Shaping a nanobody against an anti-sigma factor antagonist

An arginine stands on a short turn between two helical stretches of an anti-sigma factor antagonist from Acidobacteriota. Its long, positively charged side chain is the landmark of a site otherwise rich in valines, leucines and small polar residues. The binder is a 114-residue nanobody, numbered sequentially rather than by an antibody scheme.

Target: MSPRREKRNTVALEITLREQGDVTILDLNGRATIGLGNDLLNAKLRQVVDSGAKKLLINLAGMTQIDSSGISSVVRTFVTMERSNGSLKLLSPLGRVKEVLAVTRLLAAIPTFEDEAKALASFR

Starting nanobody: QVQLVESGGGLVQAGGSLRLSCAASGSLSDYISVGWYRQAPGKQRELVAAIIGEILIHYADSVKGRFTLSRDNAKNTVYLQMNSLKPEDTAVYYCNVANYQEYWGQGTQVTVSS

Predicted structure:
């Protein structure tokens, strides 16, 4: 068994929580792919919903990859929040992430912004 | 590599109904989105309706309340029930599935006469 620092060297996704007024912002950096990245994303999204957040902004500017499992976690969270009179919106998908969200029509279904100030204003 | 075969198109009077079917040669669960697009002569292909992440259904504004998208995973088939059809619904309707790549059927013609 190799003694190297497995956990730190293989961290796929870092999630930072911010708040602006009553809006919860999740800054996603890295990859949401099968394995640890998707587990972390799903757990954090569940935690935010369970805490009673009603306004959630997911910042994708630092996300370099997302697969079908990661997309399903976002969709499930969106549907759950809509059913509880909350809102989930997206911020700044780039590159390959933007391409998959566009081709699957997620960008047509979930409000998406390129500017954080405009995204925050949209929750009012 | 998935093959998509549409059926159910045809000629119908305004106010009428049609049900489109799209049979896939593989599991629909392999795709992030499954749905229908349409293209009228001289216009760009436009989204009609899609199921995204298996549970989110998005409809174009022009068809909301009139069209219903559904799927049968056991048959690997997606359906578009079109009610209260209007002449402006006349188009070739295409089945689409997508993940990082998209796949298209050959299309089925829907013509709505006044």
């Amino acid at each position: 068994m190799s003694p190297r620092r497995e956990k730190r060297n293989t961290v796929a996704l870092e999630i930072t929580l911010r708040e602006q007024g009553d809006v919860t912002i999740l800054d996603l950096n890295g990859r949401a792919t099968i394995g640890l990245g998707n587990d972390l994303l799903n757990a954090k999204l569940r935690q935010v919903v369970d805490s009673g957040a009603k306004k959630l902004l997911i910042n994708l500017a630092g996300m370099t990859q997302i697969d079908s499992s990661g997309i399903s976690s976002v969709v499930r969270t969106f549907v759950t929040m809509e059913r509880s009179n909350g809102s989930l919106k997206l911020l700044s998908p780039l590159g390959r992430v933007k391409e998959v969200l566009a081709v699957t029509r997620l960008l047509a279904a979930i409000p998406t912004f390129e500017d954080e100030a405009k995204a925050l204003a949209s929750f009012r | 590599q998935v093959q998509l075969v549409e059926s159910g198109g045809g000629l119908v009077q305004a106010g009428g109904s049609l049900r489109l079917s799209c049979a896939a040669s593989g599991s629909l669960s392999d795709y992030i989105s499954v749905g229908w697009y349409r293209q009228a002569p001289g216009k760009q292909r436009e989204l009609v309706a899609a199921i995204i992440g298996e549970i989110l259904i998005h409809y174009a504004d022009s068809v909301k309340g009139r069209f219903t998208l559904s799927r049968d995973n056991a048959k690997n088939t997606v359906y578009l029930q079109m009610n209260s059809l209007k002449p402006e619904d006349t188009a070739v309707y295409y089945c689409n599935v997508a993940n990082y790549q998209e796949y298209w059927g050959q299309g089925t013609q829907v013509t709505v006469s006044s």

Every structure and binding outcome here is computed, not measured. Mutations are always in the nanobody, and each variant is built on and compared with the reference, the best design so far.

The first variant is S33D, in CDR1, where serine rests against the target's Thr104. Following S33D, the complex shows greatly impaired predicted binding. Aspartate still reaches Thr104, but the nanobody shifts, losing contacts with the target's Arg105 and Ala108 and a hydrogen bond to Ile66. A charge is probably hard to accommodate here.

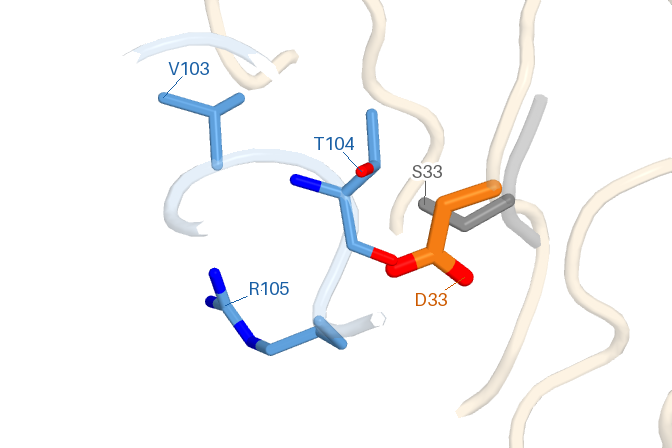
S33D near the target's Val103, Thr104 and Arg105, with the old side chain gray, the new one orange and target residues blue. Throughout, dashed lines are the polar contacts of just the one model drawn; a bond that most other predictions lack is treated as absent in the text.

Y100I replaces a CDR3 tyrosine that touches the target's Arg96 and Val100 and hydrogen-bonds to the Ile66 backbone. Engineered into the reference, it is predicted to preserve binding. Isoleucine keeps only Val100, while the nanobody's Tyr37 gains a hydrogen bond and its Glu102 a salt bridge to the target's Arg105, perhaps offsetting the loss. Tyrosine stays.

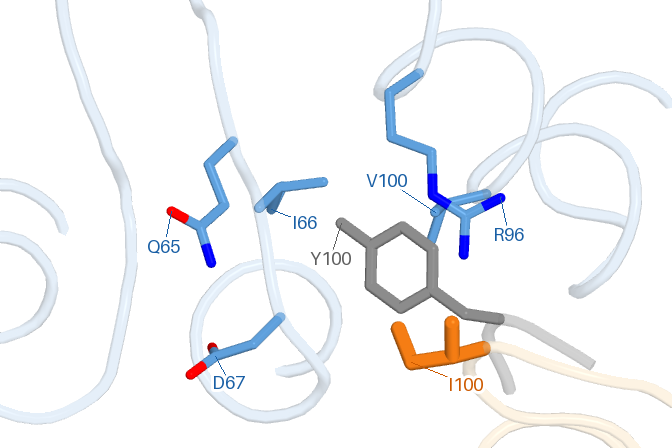
Y100I with the target's Ile66, Asp67, Arg96 and Val100.

I52L/L56S changes two CDR2 residues: Ile52 lies against the target's Arg105 and Leu106, and Leu56 against its Val75, Phe78 and Ala109. Per the model, binding moves sharply downward. No reliable placement of the nanobody emerges. Taking leucine off a hydrophobic patch is a plausible cause, though the two mutations cannot be separated.

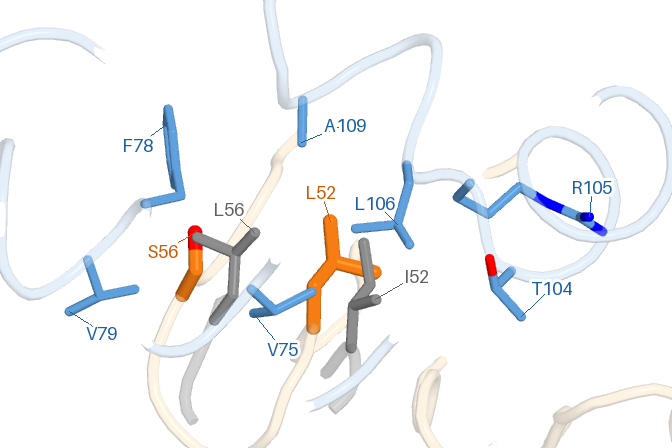
I52L/L56S with the target's Val75, Phe78, Arg105, Leu106 and Ala109.

I32M/N99L pairs CDR1 with CDR3. Ile32 contacts the target's Ser68, Ile71 and Thr104, while Asn99 only grazes its Val100, Val103 and Thr104. The result is likely a better binder, and it becomes the reference. Methionine keeps the same partners and leucine remains in light contact. The nanobody's Tyr100 trades Ile66 and Arg96 for Asp67 and a hydrogen bond to the Ser68 backbone, and its Tyr37 bonds to Arg105. A flexible methionine or a less polar position 99 may fit better, but neither earns the credit alone.

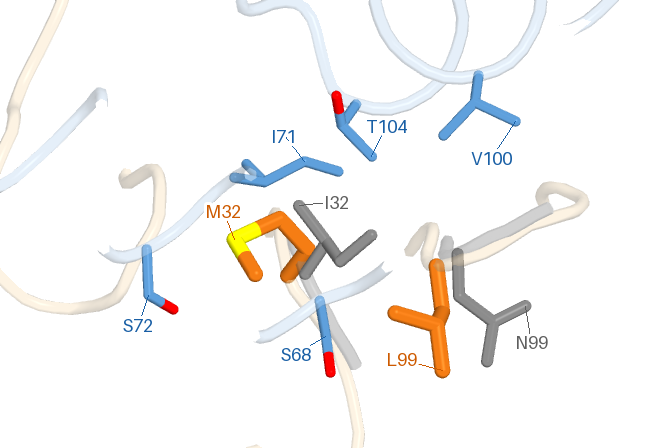
I32M/N99L with the target's Ser68, Ile71, Val100 and Thr104.

G53S/A98V enlarges a CDR2 glycine that brushes the target's Val75 and a CDR3 alanine that sits against its Val103. Following the pair, the modelled complex shows severely impaired binding. Serine hydrogen-bonds to the target's Ser72 and valine adds Thr104, but the nanobody's Tyr100 loses Asp67, Ser68 and Val100. The branched valine may be levering CDR3 away, although it is not tested alone.

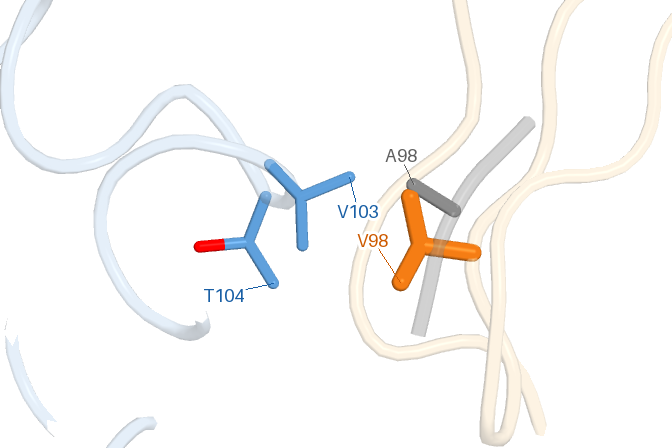
A98V beside the target's Val103 and Thr104.

A50S/I55L alters CDR2, where Ala50 just reaches the target's Arg105 and Ile55 spans its Val75, Arg76 and Val79. Engineered into the reference, the pair loosens predicted binding. Serine gains no hydrogen bond, and leucine retains only Arg76. Either an unpaired hydroxyl or the lost valine contacts could be responsible.

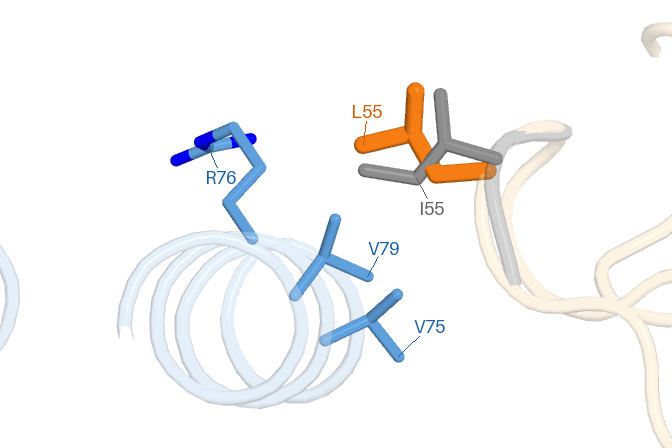
I55L with the target's Val75, Arg76 and Val79.

A98S/Y100F adds one hydroxyl to CDR3 and removes another. Ala98 touches the target's Val103, and Tyr100 touches its Asp67 and Val100 while bonding to the Ser68 backbone. Per the model, binding moves downward. Serine bonds to the Val103 backbone, but phenylalanine holds only Val100. That trade may be unfavorable, though Y100I earlier shed a hydrogen bond at no predicted cost.

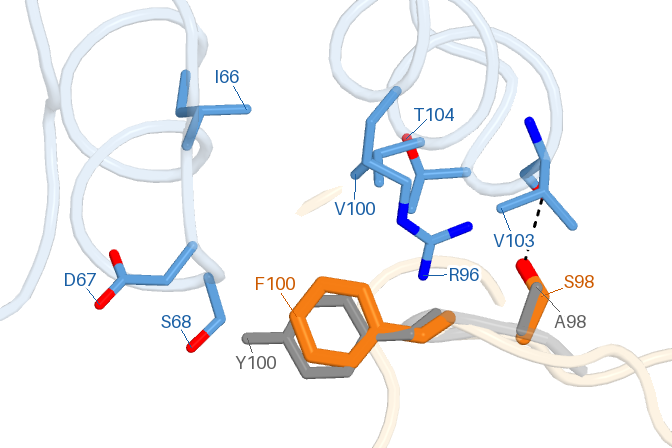
A98S/Y100F with the target's Asp67, Ser68, Val100 and Val103.

M32I/I55E restores isoleucine where methionine meets the target's Ser68, Ile71 and Thor104-side surface, and puts a charge where Ile55 covers its Val75, Arg76 and Val79. This is likely a far poorer binder than the reference. Ile32 keeps all three partners, while glutamate merely skims Arg76 and Val79 and forms no salt bridge. Lost hydrophobic cover probably matters, but the reversion may contribute too.

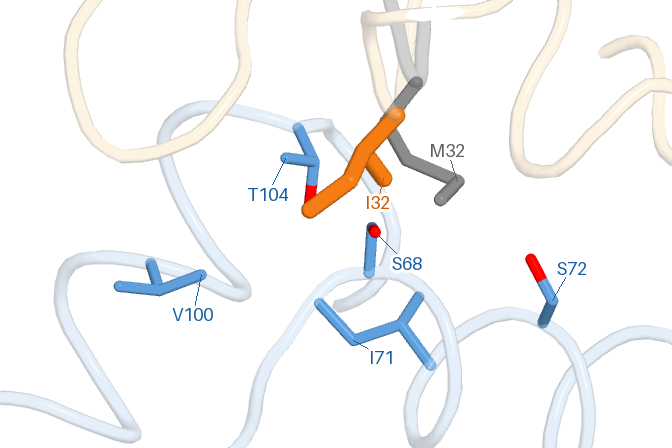
M32I with the target's Ser68, Ile71 and Thr104.

L99Y replaces a leucine in light contact with the target's Ser68, Val100, Val103 and Thr104. Following L99Y, the complex shows much weaker predicted binding. The new tyrosine lies against Asp67, Ser68 and Val100 and takes over the Ser68 backbone bond, while the nanobody's Tyr100 loses Asp67 and Ser68 and bonds to Ile66 again. The ring seems to gain its contacts by displacing its neighbor.

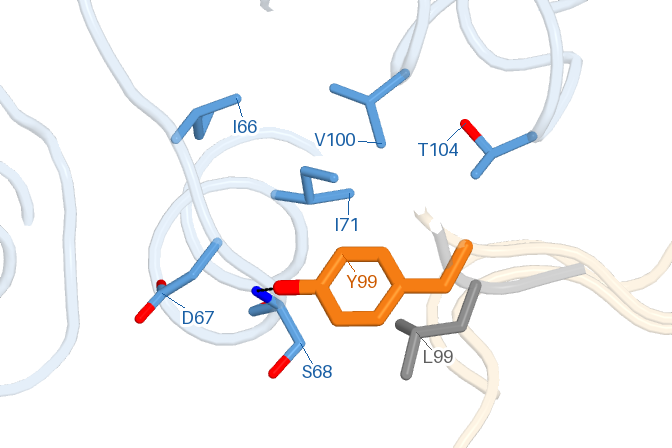
L99Y with the target's Ile66, Asp67, Ser68 and Val100.

G53D gives a side chain to the glycine at the fringe of the target's Val75. Engineered into the reference, it tightens predicted binding and is carried forward. Aspartate hydrogen-bonds to the target's Ser72 and fits against Ser72 and Val75, while the nanobody's Glu102 leaves Val103. A short polar group appears to suit this spot, and the nearby Arg76 may welcome the charge. Serine made a bond to Ser72 too, which casts suspicion on A98V in that earlier pair.

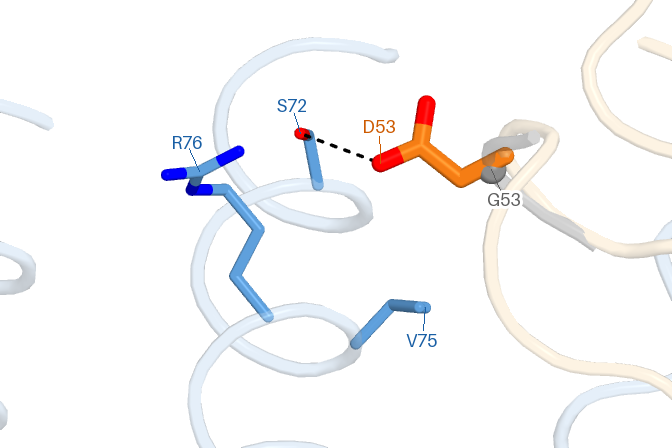
G53D with the target's Ser72, Val75 and Arg76.

D53L/L99Y swaps that aspartate, with its Ser72 bond and Val75 contact, for leucine, and again replaces the lightly engaged Leu99. Per the model, binding falls steeply. Leu53 reaches the target's Ile71, Ser72 and Val75 but cannot make the hydrogen bond, and contacts with Val79, Ala109 and Asp67 disappear elsewhere. Since L99Y was already costly alone, the share due to D53L is unclear.

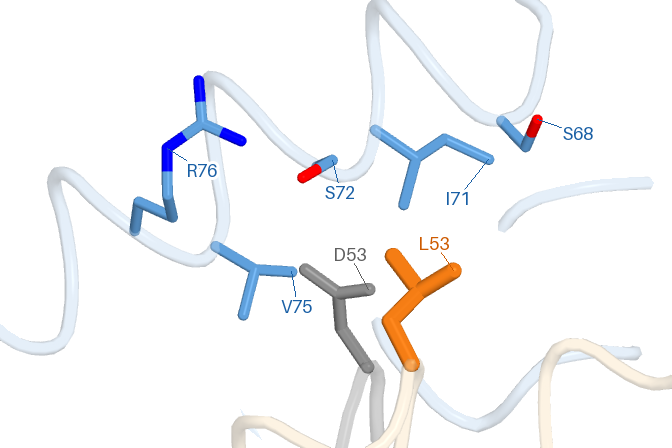
D53L with the target's Ile71, Ser72 and Val75.

M32D puts a short acid where methionine lies across the target's Ser68, Ile71 and Thr104. The outcome is likely a much poorer binder. Aspartate bonds to Ser68 but no longer reaches Ile71, and the nanobody's Tyr100 lets go of Asp67 and Ser68. A new hydrogen bond apparently cannot pay for placing a charge on this partly hydrophobic surface.

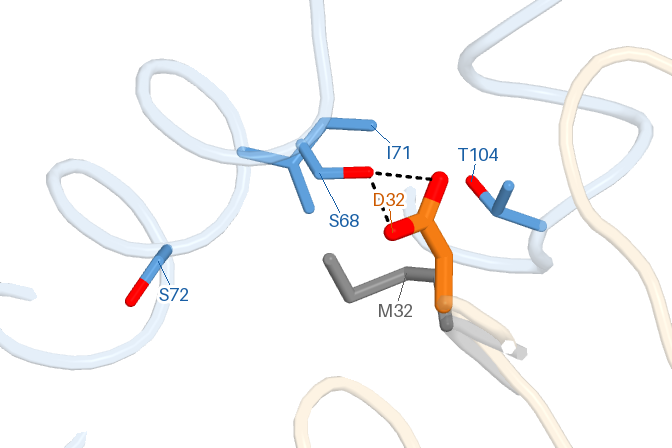
M32D with the target's Ser68, Ile71 and Thr104.

L99F replaces the leucine that skirts the target's Ser68, Val100, Val103 and Thr104. Following L99F, the complex shows impaired binding in the model. Phenylalanine touches only Ser68, and the nanobody's Tyr100 again loses Asp67 and its Ser68 bond. With or without a hydroxyl, a ring here seems to crowd the adjacent tyrosine.

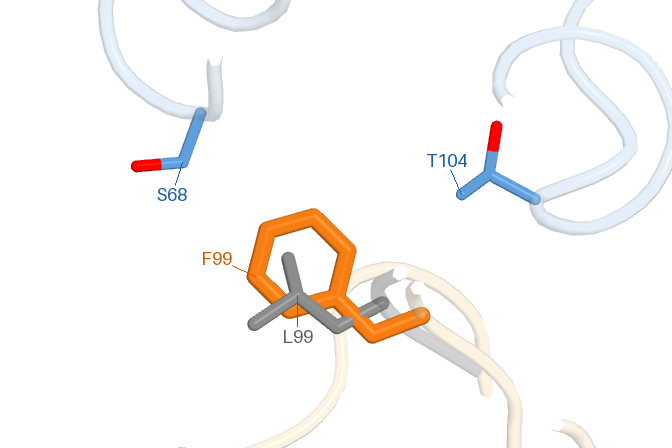
L99F beside the target's Ser68 and Thr104.

I55L now comes alone, at the isoleucine covering the target's Val75, Arg76 and Val79. Engineered into the reference, it leaves predicted binding about the same, and isoleucine stays. Leucine gives up Val75 but holds Arg76 and Val79, so a similar hydrophobic shape seems sufficient. This points toward A50S in the earlier pair, although the reference has changed since.

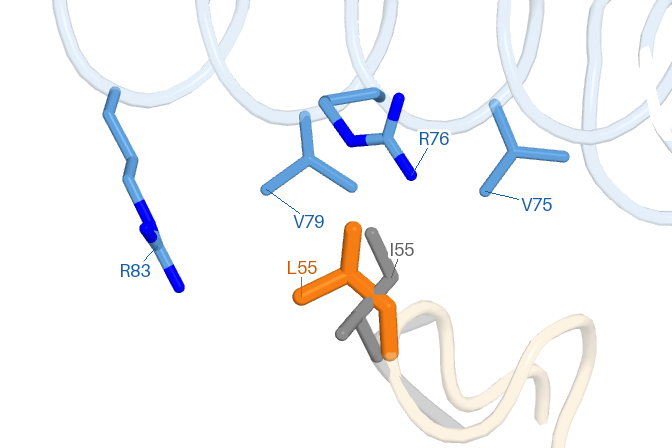
I55L with the target's Val75, Arg76 and Val79.

H58T/Y100L shrinks two residues. His58, in CDR2, touches the target's Ala108 and Ala109, while Tyr100 touches its Asp67 and Val100 and makes hydrogen bonds involving Ser68 and Arg96. Per the model, binding declines. Threonine keeps only Ala109 and leucine only Val100. Thinner contact at both places may add up, but neither change is isolated.

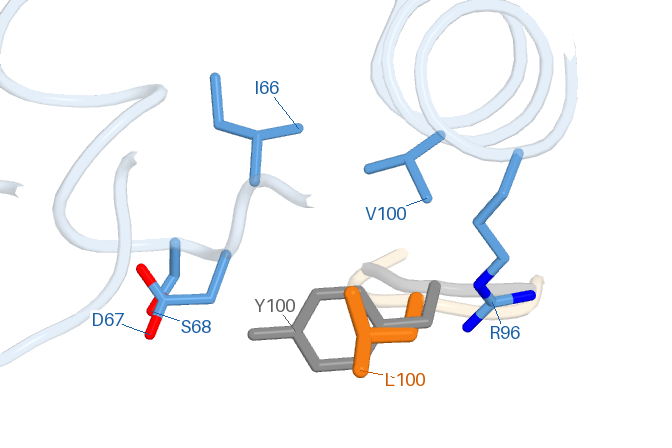
Y100L with the target's Asp67, Ser68, Arg96 and Val100.

I52N puts a polar side chain where isoleucine lies against the target's Arg105 and Leu106. It is likely a far poorer binder than the reference. Asparagine keeps Leu106 and bonds to the Thr104 backbone, as does the nanobody's Ser33, and its Asp53 gains a salt bridge to Arg76. However, positions 50 and 52 both lose Arg105, and Leu56 loses Ala109. The hydrophobic fit seems worth more than these polar gains.

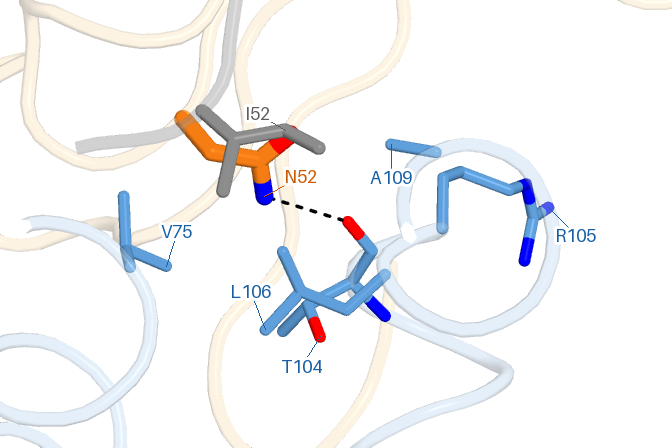
I52N with the target's Thr104, Arg105, Leu106 and Ala109.

I52L/D53W changes the isoleucine on the target's Arg105 and Leu106 together with the aspartate on its Ser72 and Val75. Following the pair, predicted binding is greatly impaired. Leucine keeps both partners. Tryptophan lacks the Ser72 bond and spreads over Ser68, Ile71, Ser72, Val75, Thr104 and Leu106, while the nanobody's Met32 loses all its contacts. The ring probably evicts methionine, though I52L is never tested alone.

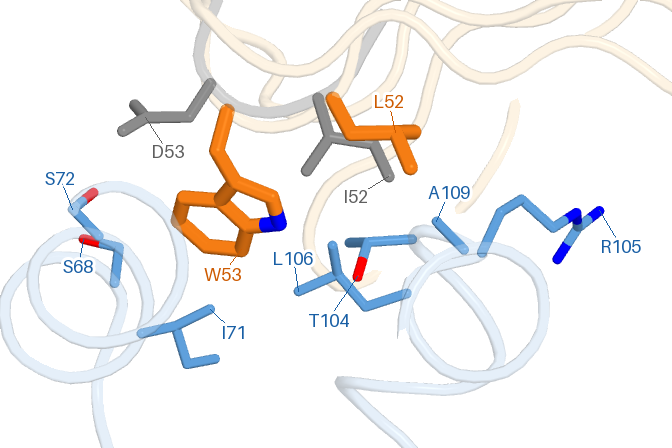
I52L/D53W with the target's Ser68, Ile71, Ser72, Thr104, Arg105 and Leu106.

The best design overall is I32M/G53D/N99L, predicted to bind far better than the starting nanobody, with a confidently modelled interface.

Final nanobody: QVQLVESGGGLVQAGGSLRLSCAASGSLSDYMSVGWYRQAPGKQRELVAAIIDEILIHYADSVKGRFTLSRDNAKNTVYLQMNSLKPEDTAVYYCNVALYQEYWGQGTQVTVSS

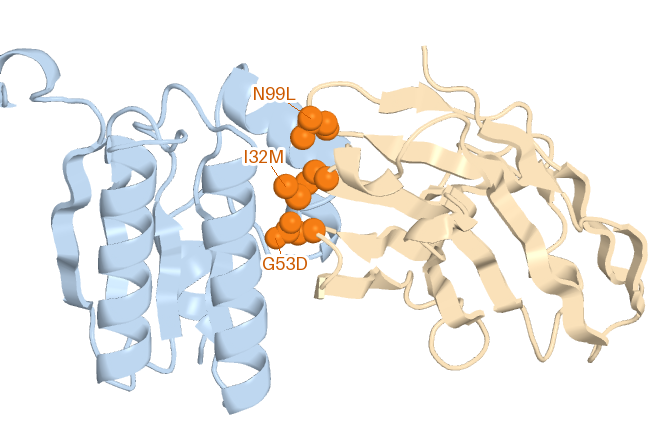
The final complex, with the target pale blue, the nanobody pale orange and the side chains that differ from the start as orange spheres.

The predictions favor a binder that surrounds the target's Arg105 and covers the hydrophobic surface beside it. In the final model, the nanobody's Leu47, Ala50 and Ile52 lie against the arginine, Tyr37 and Asn96 hydrogen-bond to it, and Glu102 supplies a salt bridge. Hydrophobic side chains are favored at binder position 32 for the target's Ile71, at 52 for Leu106, and at 55 and 56 for Val75, Phe78 and Val79, with His58 covering Ala108 and Ala109. Position 53 suits a short aspartate that reaches the target's Ser72.

Elsewhere, the predictions favor keeping a small, neutral Ser33 and Ala98, with leucine at 99 leaving room for Tyr100, although isoleucine at 100 was tolerated in the starting design. They argue against acids at 32 or 33, asparagine at 52 and aromatic rings at 99, and less directly against polar residues at 55 or 56 and bulk at 53 or 98. On this target, a new contact seldom helps predicted binding when it pushes a well-placed neighbor aside.